Recognition of an ATP-cone domain-containing protein by a minibinder

The target, from a Candidatus Saccharibacteria bacterium, had the sequence: MNEPHVLKRKTGQPEKFDALKLHSSIVAACLAVRAHDGEAHITAERVCRHVLDWLTTKSEVTSADIRRIAATHLSNYHSEAGYMYEHHSLMV

The starting binder, of 85 residues, was: MSRRERRRRRLREYKRRVRELVRELRREPGITPYEIAAEVLYELGGFLHELDEEGIEELLDVVGSVDPEVEAEFKELIYAFFDFV

Computed backbone of the complex, before any changes:
């Protein structure tokens, strides 16, 4: 059984990986660059599968690792969405 | 003009644009709050990179002042964009 945990950057506390949250974040990135809603969901499903495949050998990863891997795959489908997703940050 | 001042000016402009967009789209027959929220997200475009939490809250307030159902959908989308964890 492989239940990878995600270390949150801020707290360092491990959390169980939440594929639904990842899917939603990718859909939002696609919508921000005008992908059709159906295409956004298909793309998100594909990217999530790539990330899940990558995770099969991991016991622990950071959220930054996951975002980087997801952005790489998303860029193969939508380069602008991948850029938006990888380079997000809230201004402090 | 400082970067902070330029960002605040742009935020005020986007608040006006978003208000008008939600008002316009909610009059279309058959359009859903989710679809309107997606259009708002697209309207922001690259400005998303310049938002902080205060700016996000201001945009949510503007959207909610026009249509609370659109606000709820927009909140889900914009927070999903910034924080999937």
């Amino acid at each position: 059984m492989n239940e990878p945990h995600v270390l949150k950057r801020k707290t360092g506390q491990p959390e169980k990986f939440d594929a639904l949250k990842l899917h939603s974040s990718i859909v939002a990135a696609c919508l921000a660059v005008r992908a059709h809603d159906g295409e956004a969901h298909i793309t998100a499903e594909r990217v999530c599968r790539h990330v899940l495949d990558w995770l099969t050998t991991k016991s622990e990863v950071t959220s930054a690792d996951i975002r980087r891997i997801a952005a790489t795959h998303l860029s193969n489908y939508h380069s602008e969405a991948g850029y938006m997703y990888e380079h997000h940050s809230l201004m402090v | 003009m400082s970067r902070r001042e330029r960002r605040r000016r742009r935020l005020r402009e986007y608040k006006r644009r978003v208000r008008e967009l939600v008002r316009e789209l909610r009059r279309e027959p058959g359009i859903t709050p989710y679809e309107i929220a997606a259009e708002v997200l697209y309207e922001l475009g690259g400005f998303l990179h310049e938002l902080d939490e205060e700016g996000i809250e201001e945009l949510l307030d503007v959207v909610g002042s026009v249509d609370p159902e659109v606000e709820a959908e927009f909140k889900e989308l914009i927070y999903a964009f910034f924080d999937f964890v």

The site ran along the target's helix from Lys21 to Ala32 and took in Arg34, Asp37, Ser63 to Arg67, and Met84 to Met91. The binder met it mainly with its second and fourth helices and its tail. All structures and outcomes here were computed, not measured. Each candidate was made by editing the best binder so far, called the parent, and was compared with it.

1. Introduced into the binder, Glu53 to Leu and Ala80 to Gly were a predicted setback. No reliable pose emerged. Glu53, in the third helix, had lacked a steady contact, while Ala80, in the fourth, had rested on target Ser24. Glycine may have cost both that contact and helical stability.

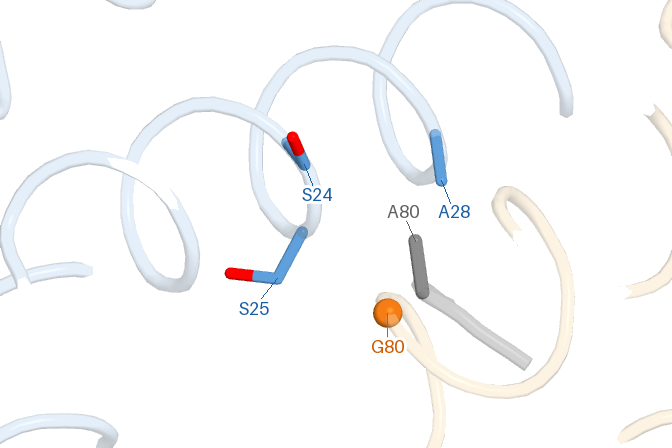
Ala80 to Gly beside target Ser24, Ser25 and Ala28, with the old side chain gray, the new orange and target residues blue. Each close-up shows one of several predicted models, with close polar atoms joined by dashes; the text counts only contacts that most of the models share.

2. In the screen, Leu41 to Phe and Asp52 to Lys were predicted to weaken binding. The complex could not be placed with confidence. Leu41, in the second helix, had fitted against target Ala28, Leu31 and Ala32, where a ring may have been too bulky. The other edit reversed a loop charge beside target Met91.

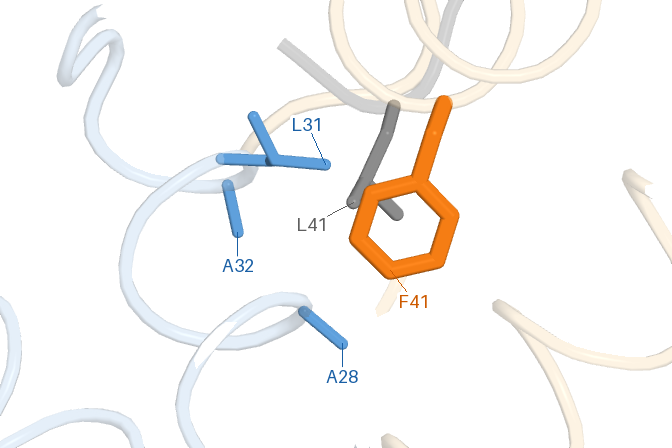
Leu41 to Phe, with target Ala28, Leu31 and Ala32.

3. With Phe84 to Tyr and Val85 to Ser in its tail, the binder was predicted to far outbind the parent. Tyr84 kept the old ring's contacts with target Lys21, Leu22 and Ile66, reached Ser63 and hydrogen-bonded to the Asp18 backbone. Position 85 shifted from target Lys8 and Ser63 to Arg67 and Ser89. The binder's backbone gained hydrogen bonds to target Ser25 at Ala80, and to Arg67 at Phe81 and Asp83. The tail seemed better seated, though neither edit could be credited alone. This candidate became the parent.

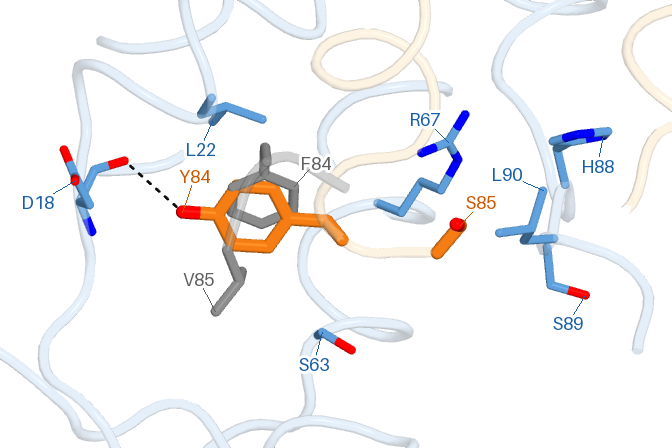
Phe84 to Tyr and Val85 to Ser near target Asp18, Leu22, Ser63 and Arg67, with the old binder overlaid on the new pose.

4. The mutant carrying Phe82 to Val and Ser85 to Trp was classed as strongly affinity-reducing in the prediction. Val82, in the fourth helix, gave up packing on target Leu90 and only grazed His88. Trp85 spread across target Val6, Phe17, Lys21, Leu22 and Ile66, partly on Tyr84's former ground. The backbone bonds from binder residues 80, 81 and 83 vanished, suggesting that the new packing displaced the tail.

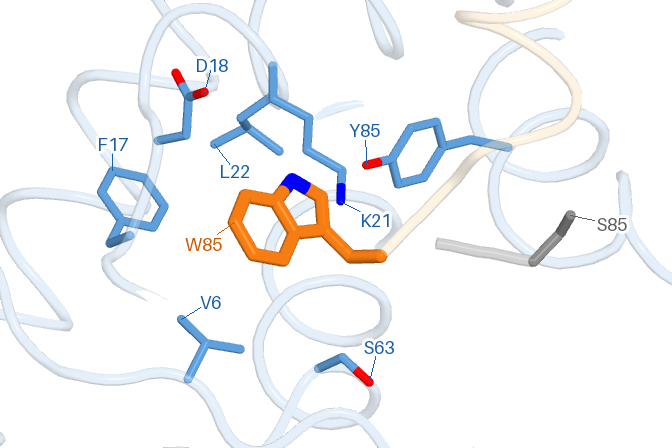
Ser85 to Trp near target Val6, Phe17, Lys21 and Leu22, with the old binder overlaid on the new pose.

5. For Arg7 to Ala, Leu51 to Gln, Phe81 to Leu and Asp83 to Leu, computed binding was much lower. Position 7 had no steady contact either way. Gln51 lost a backbone pairing with target Met91. Leu81 still touched target Ala28 and Ala29 but no longer Met84 or His88. Positions 81 and 83 both lost their bonds to target Arg67, and Tyr84 its bond to Asp18, so the tail had probably loosened.

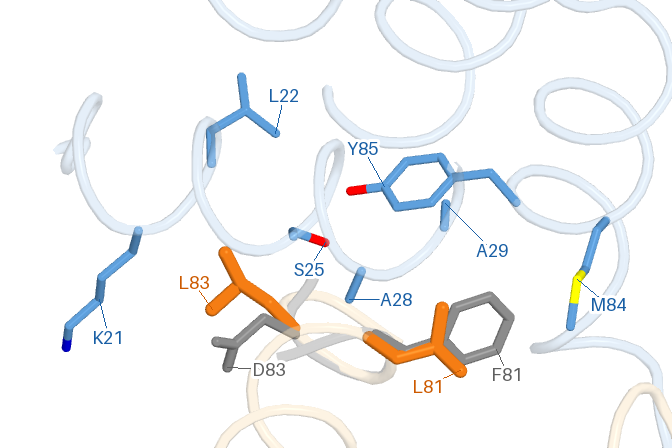
Phe81 to Leu and Asp83 to Leu, with target Lys21, Ser25, Ala28, Ala29 and Met84.

6. When Tyr34 to Trp, Tyr42 to Leu, Glu53 to Lys and Ser85 to Ala were tried, modelled binding dropped sharply. No dependable pose remained to show why. In the parent's second helix, Tyr34 had hydrogen-bonded to target Asp37 and Tyr42 had lain against Val33 and Arg34. Ser85 had touched target Arg67 and Ser89. All three lost a hydroxyl.

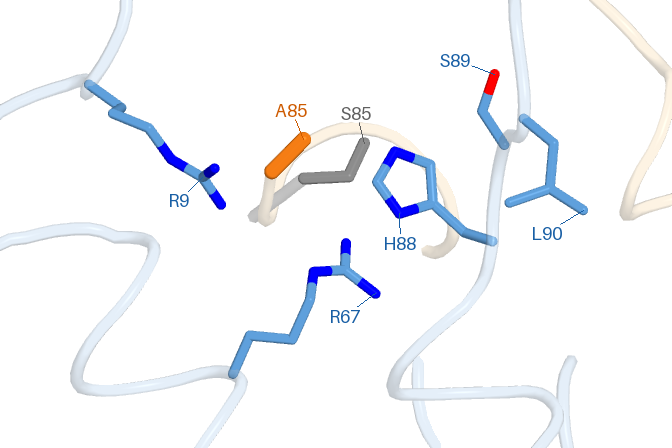
Ser85 to Ala, with target Arg67, His88 and Ser89.

7. Introduced together, Tyr34 to Asn, Tyr42 to Val, Glu53 to Met and Phe82 to Leu were a large predicted setback. The pose was again uncertain. Glu53 had only brushed the target, so the likelier cause was the loss of rings that had covered target Asp37, Val33, Arg34, His88 and Leu90.

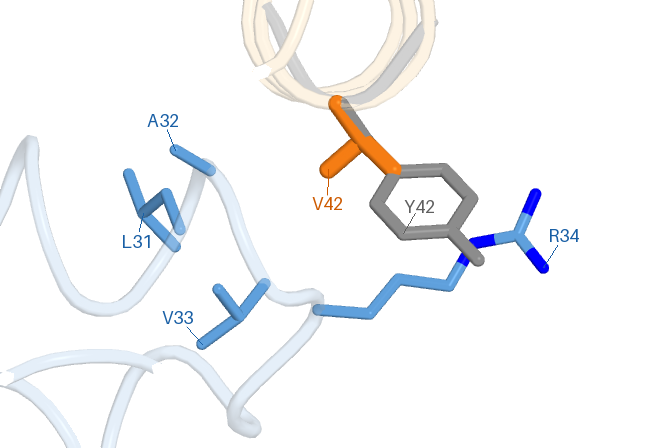
Tyr42 to Val near target Val33 and Arg34, with the candidate overlaid on the parent's pose.

8. Tyr34 to Phe, Glu53 to Gly, Ala80 to Ile and Phe81 to Glu were predicted to weaken binding greatly. No confident arrangement was found. Glu81 may have put a charge on the nonpolar patch of target Ala28, Ala29 and Met84, and Ile80 may have crowded Ser24. Phe34 also lacked a hydroxyl to offer target Asp37.

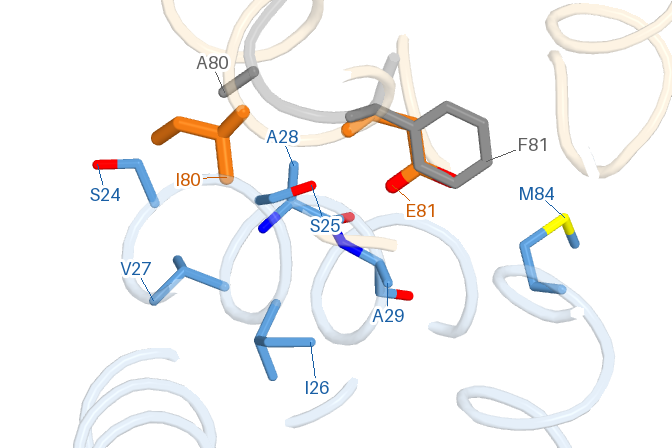
Phe81 to Glu and Ala80 to Ile near target Ser24, Ala28, Ala29 and Met84, with the candidate overlaid on the parent's pose.

9. With Tyr42 to Val, Leu48 to Tyr, Asp52 to Leu and Ala80 to Tyr in place, the binder was predicted to fall far short of the parent. Its placement was unresolved. Leu48 had made a backbone bond to target His88, and Asp52 only glancing contacts. Ala80 had sat close against target Ser24 and Ser25, where tyrosine probably lacked room.

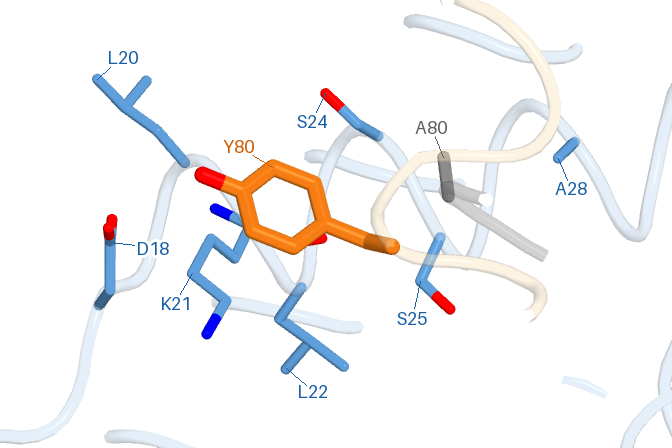
Ala80 to Tyr near target Lys21, Ser24 and Ser25, with the candidate overlaid on the parent's pose.

10. The mutant with Leu41 to Phe, Leu51 to Arg, Leu77 to Phe and Tyr84 to Asn was classed as strongly affinity-reducing by computation. It had no trustworthy pose. Both new rings replaced leucines that had touched target Leu31, and Leu51 had paired with the Met91 backbone. Asparagine was probably too small and polar to replace Tyr84 against target Leu22 and Ile66.

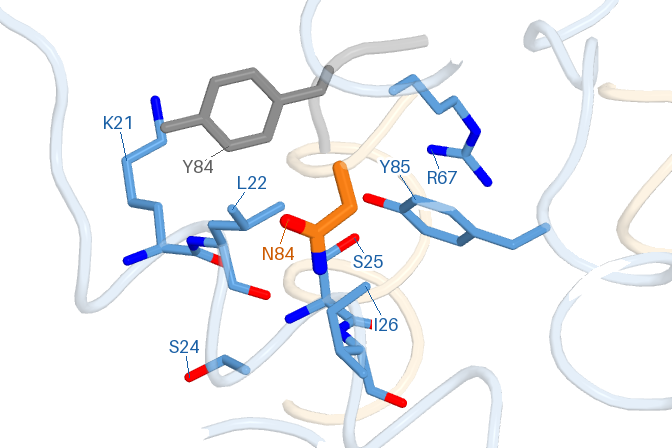
Tyr84 to Asn near target Lys21, Leu22 and Arg67, with the candidate overlaid on the parent's pose.

11. For His49 to Pro and Glu50 to Met, at the end of the second helix, predicted binding was higher. Pro49 gave up histidine's hydrogen bond to the target Met84 backbone but still packed against Met84 and His88. Both new residues bonded through their backbones to target Ser89, whereas Glu50 had held no steady contact. Binder Leu48 reached target Met84, and Phe81 gained Tyr85 and a bond to Ser25. Proline may have shaped the helix end to suit this surface. Both edits were carried forward.

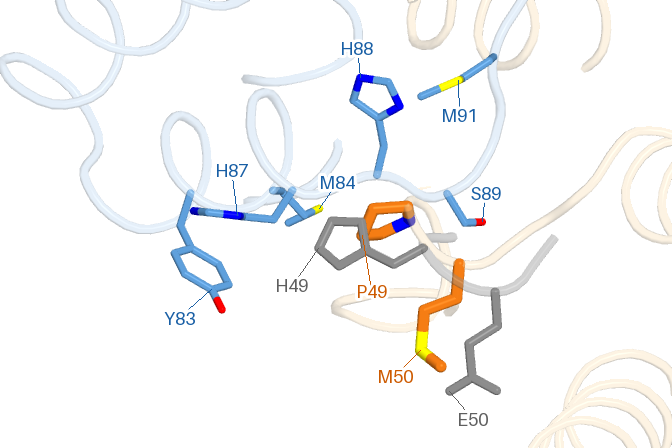
His49 to Pro and Glu50 to Met, with target Met84, His88 and Ser89.

12. When Ala38 to Ile, Tyr42 to Gln, Gly45 to Ser and Asp83 to Ala were tried, modelled binding rose. Along the second helix, Ile38 packed against target Leu31, which alanine had only grazed, and Ser45 met Ala32. Gln42 added hydrogen bonds to target Arg34 and the Leu31 backbone, where tyrosine had only packed. Ala83 kept aspartate's contact with target Lys21 and backbone bond to Arg67. The closer fit apparently outweighed losses that included binder Glu39's salt bridge to target Arg34 and Met50's bond to Ser89. This candidate became the parent.

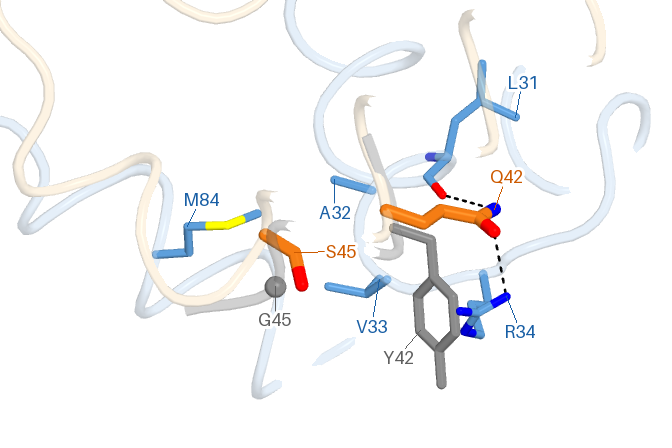
Tyr42 to Gln and Gly45 to Ser, with target Leu31, Ala32 and Arg34.

13. Introduced into this binder, Phe82 to Ile and Ser85 to Thr were a large predicted setback. Ile82 kept only a trace of the ring's contact with target His88, and Thr85 retained His88 but lost Arg67. The fault may have lain with either edit, and such modest changes did not fully explain its size.

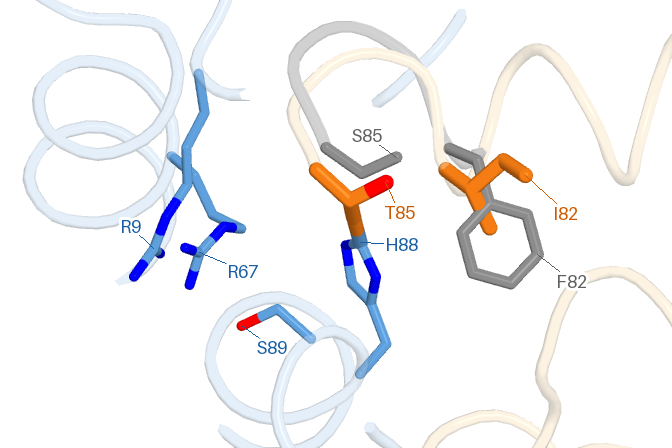
Ser85 to Thr and Phe82 to Ile, with target Arg67 and His88.

14. Gln42 to Arg and Tyr84 to Phe were predicted to leave binding about unchanged. Arg42 kept the bond to the target Leu31 backbone and added one to Ala35, but brought a like charge near Arg34. Phe84 lost target Asp18, Val6 and Arg67 while holding Phe17, Lys21, Leu22, Ser63 and Ile66. Unless the edits offset each other, the ring mattered more than its hydroxyl. The parent was retained.

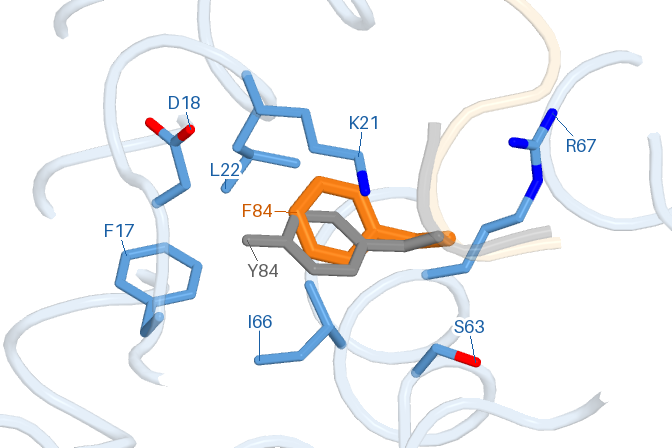
Tyr84 to Phe, with target Phe17, Asp18, Leu22 and Ile66.

15. With Leu51 to Asn and Phe81 to Leu in place, the binder was predicted to underperform the parent. Asn51 gained a contact with target His88. Leu81, however, touched only target Ala28 and Ala29, losing Met84, Tyr85 and the backbone bonds to Ser25 and Arg67. Binder Tyr34 also let go of target Asp37. Leucine seemed too short to span the ring's site.

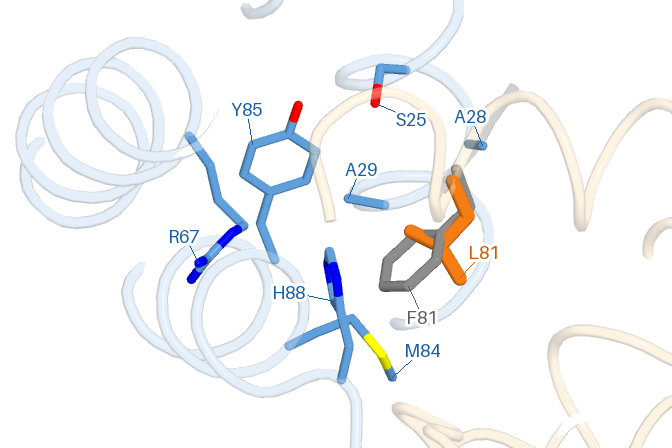
Phe81 to Leu, with target Ala28, Ala29, Met84 and Tyr85.

16. The mutant bearing Gln42 to Leu and Phe81 to Met was classed as strongly affinity-reducing in the model. Leu42 still lay against target Ala32 and Arg34 but lost glutamine's hydrogen bonds. Met81 touched target Ala28 and Met84 and made a backbone bond to His88, but lost Ala29, Tyr85, Ser25 and Arg67. Nonpolar character alone appeared insufficient at one or both positions.

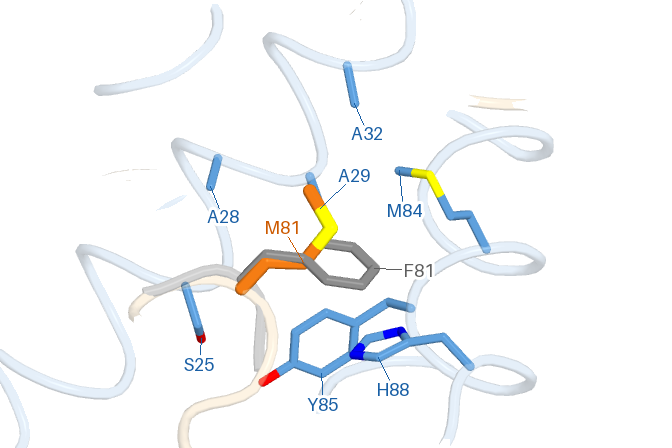
Phe81 to Met, with target Ser25, Ala28, Met84 and Tyr85.

The best design was candidate 12, which included the edits of candidates 3 and 11. It had a confident modelled interface and was predicted to bind far better than the start. Its sequence was: MSRRERRRRRLREYKRRVRELVRELRREPGITPYEIAIEVLQELSGFLPMLDEEGIEELLDVVGSVDPEVEAEFKELIYAFFAYS

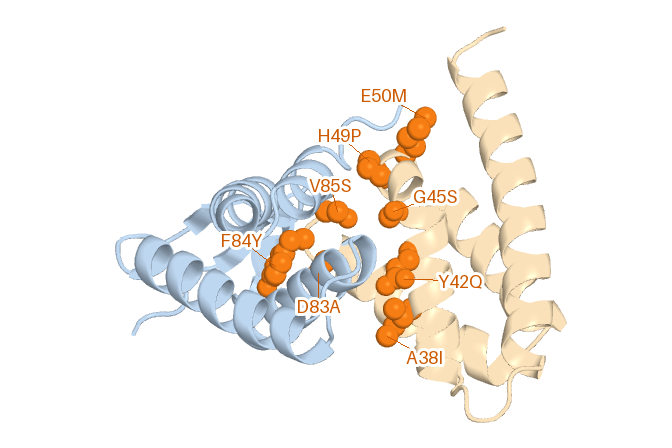
The final complex, with the target pale blue, the binder pale orange and side chains that differ from the start as orange spheres.

Because edits always came in groups, preferences at single positions remained inferences. The predictions favored an aromatic ring at binder position 84, against target Phe17, Leu22 and Ile66, and phenylalanines at 81, against target Ala29, Met84 and Tyr85, and at 82, against His88. Small Ala80 and Ser85 flanked these rings, while the binder's backbone bonded to target Ser25 and Arg67.

Along the binder's second helix, they favored Tyr34 for target Asp37, aliphatic Ile38 and Leu41 with small Ser45 on the Ala28 to Ala32 surface, a long hydrogen-bonding side chain at 42, and Pro49 with Met50 at the end. They disfavored candidates with nonaromatic residues at 81, 82 or 84, glycine or bulk at 80, phenylalanine at 41, valine or leucine at 42, or replacements for Tyr34 or Ser85.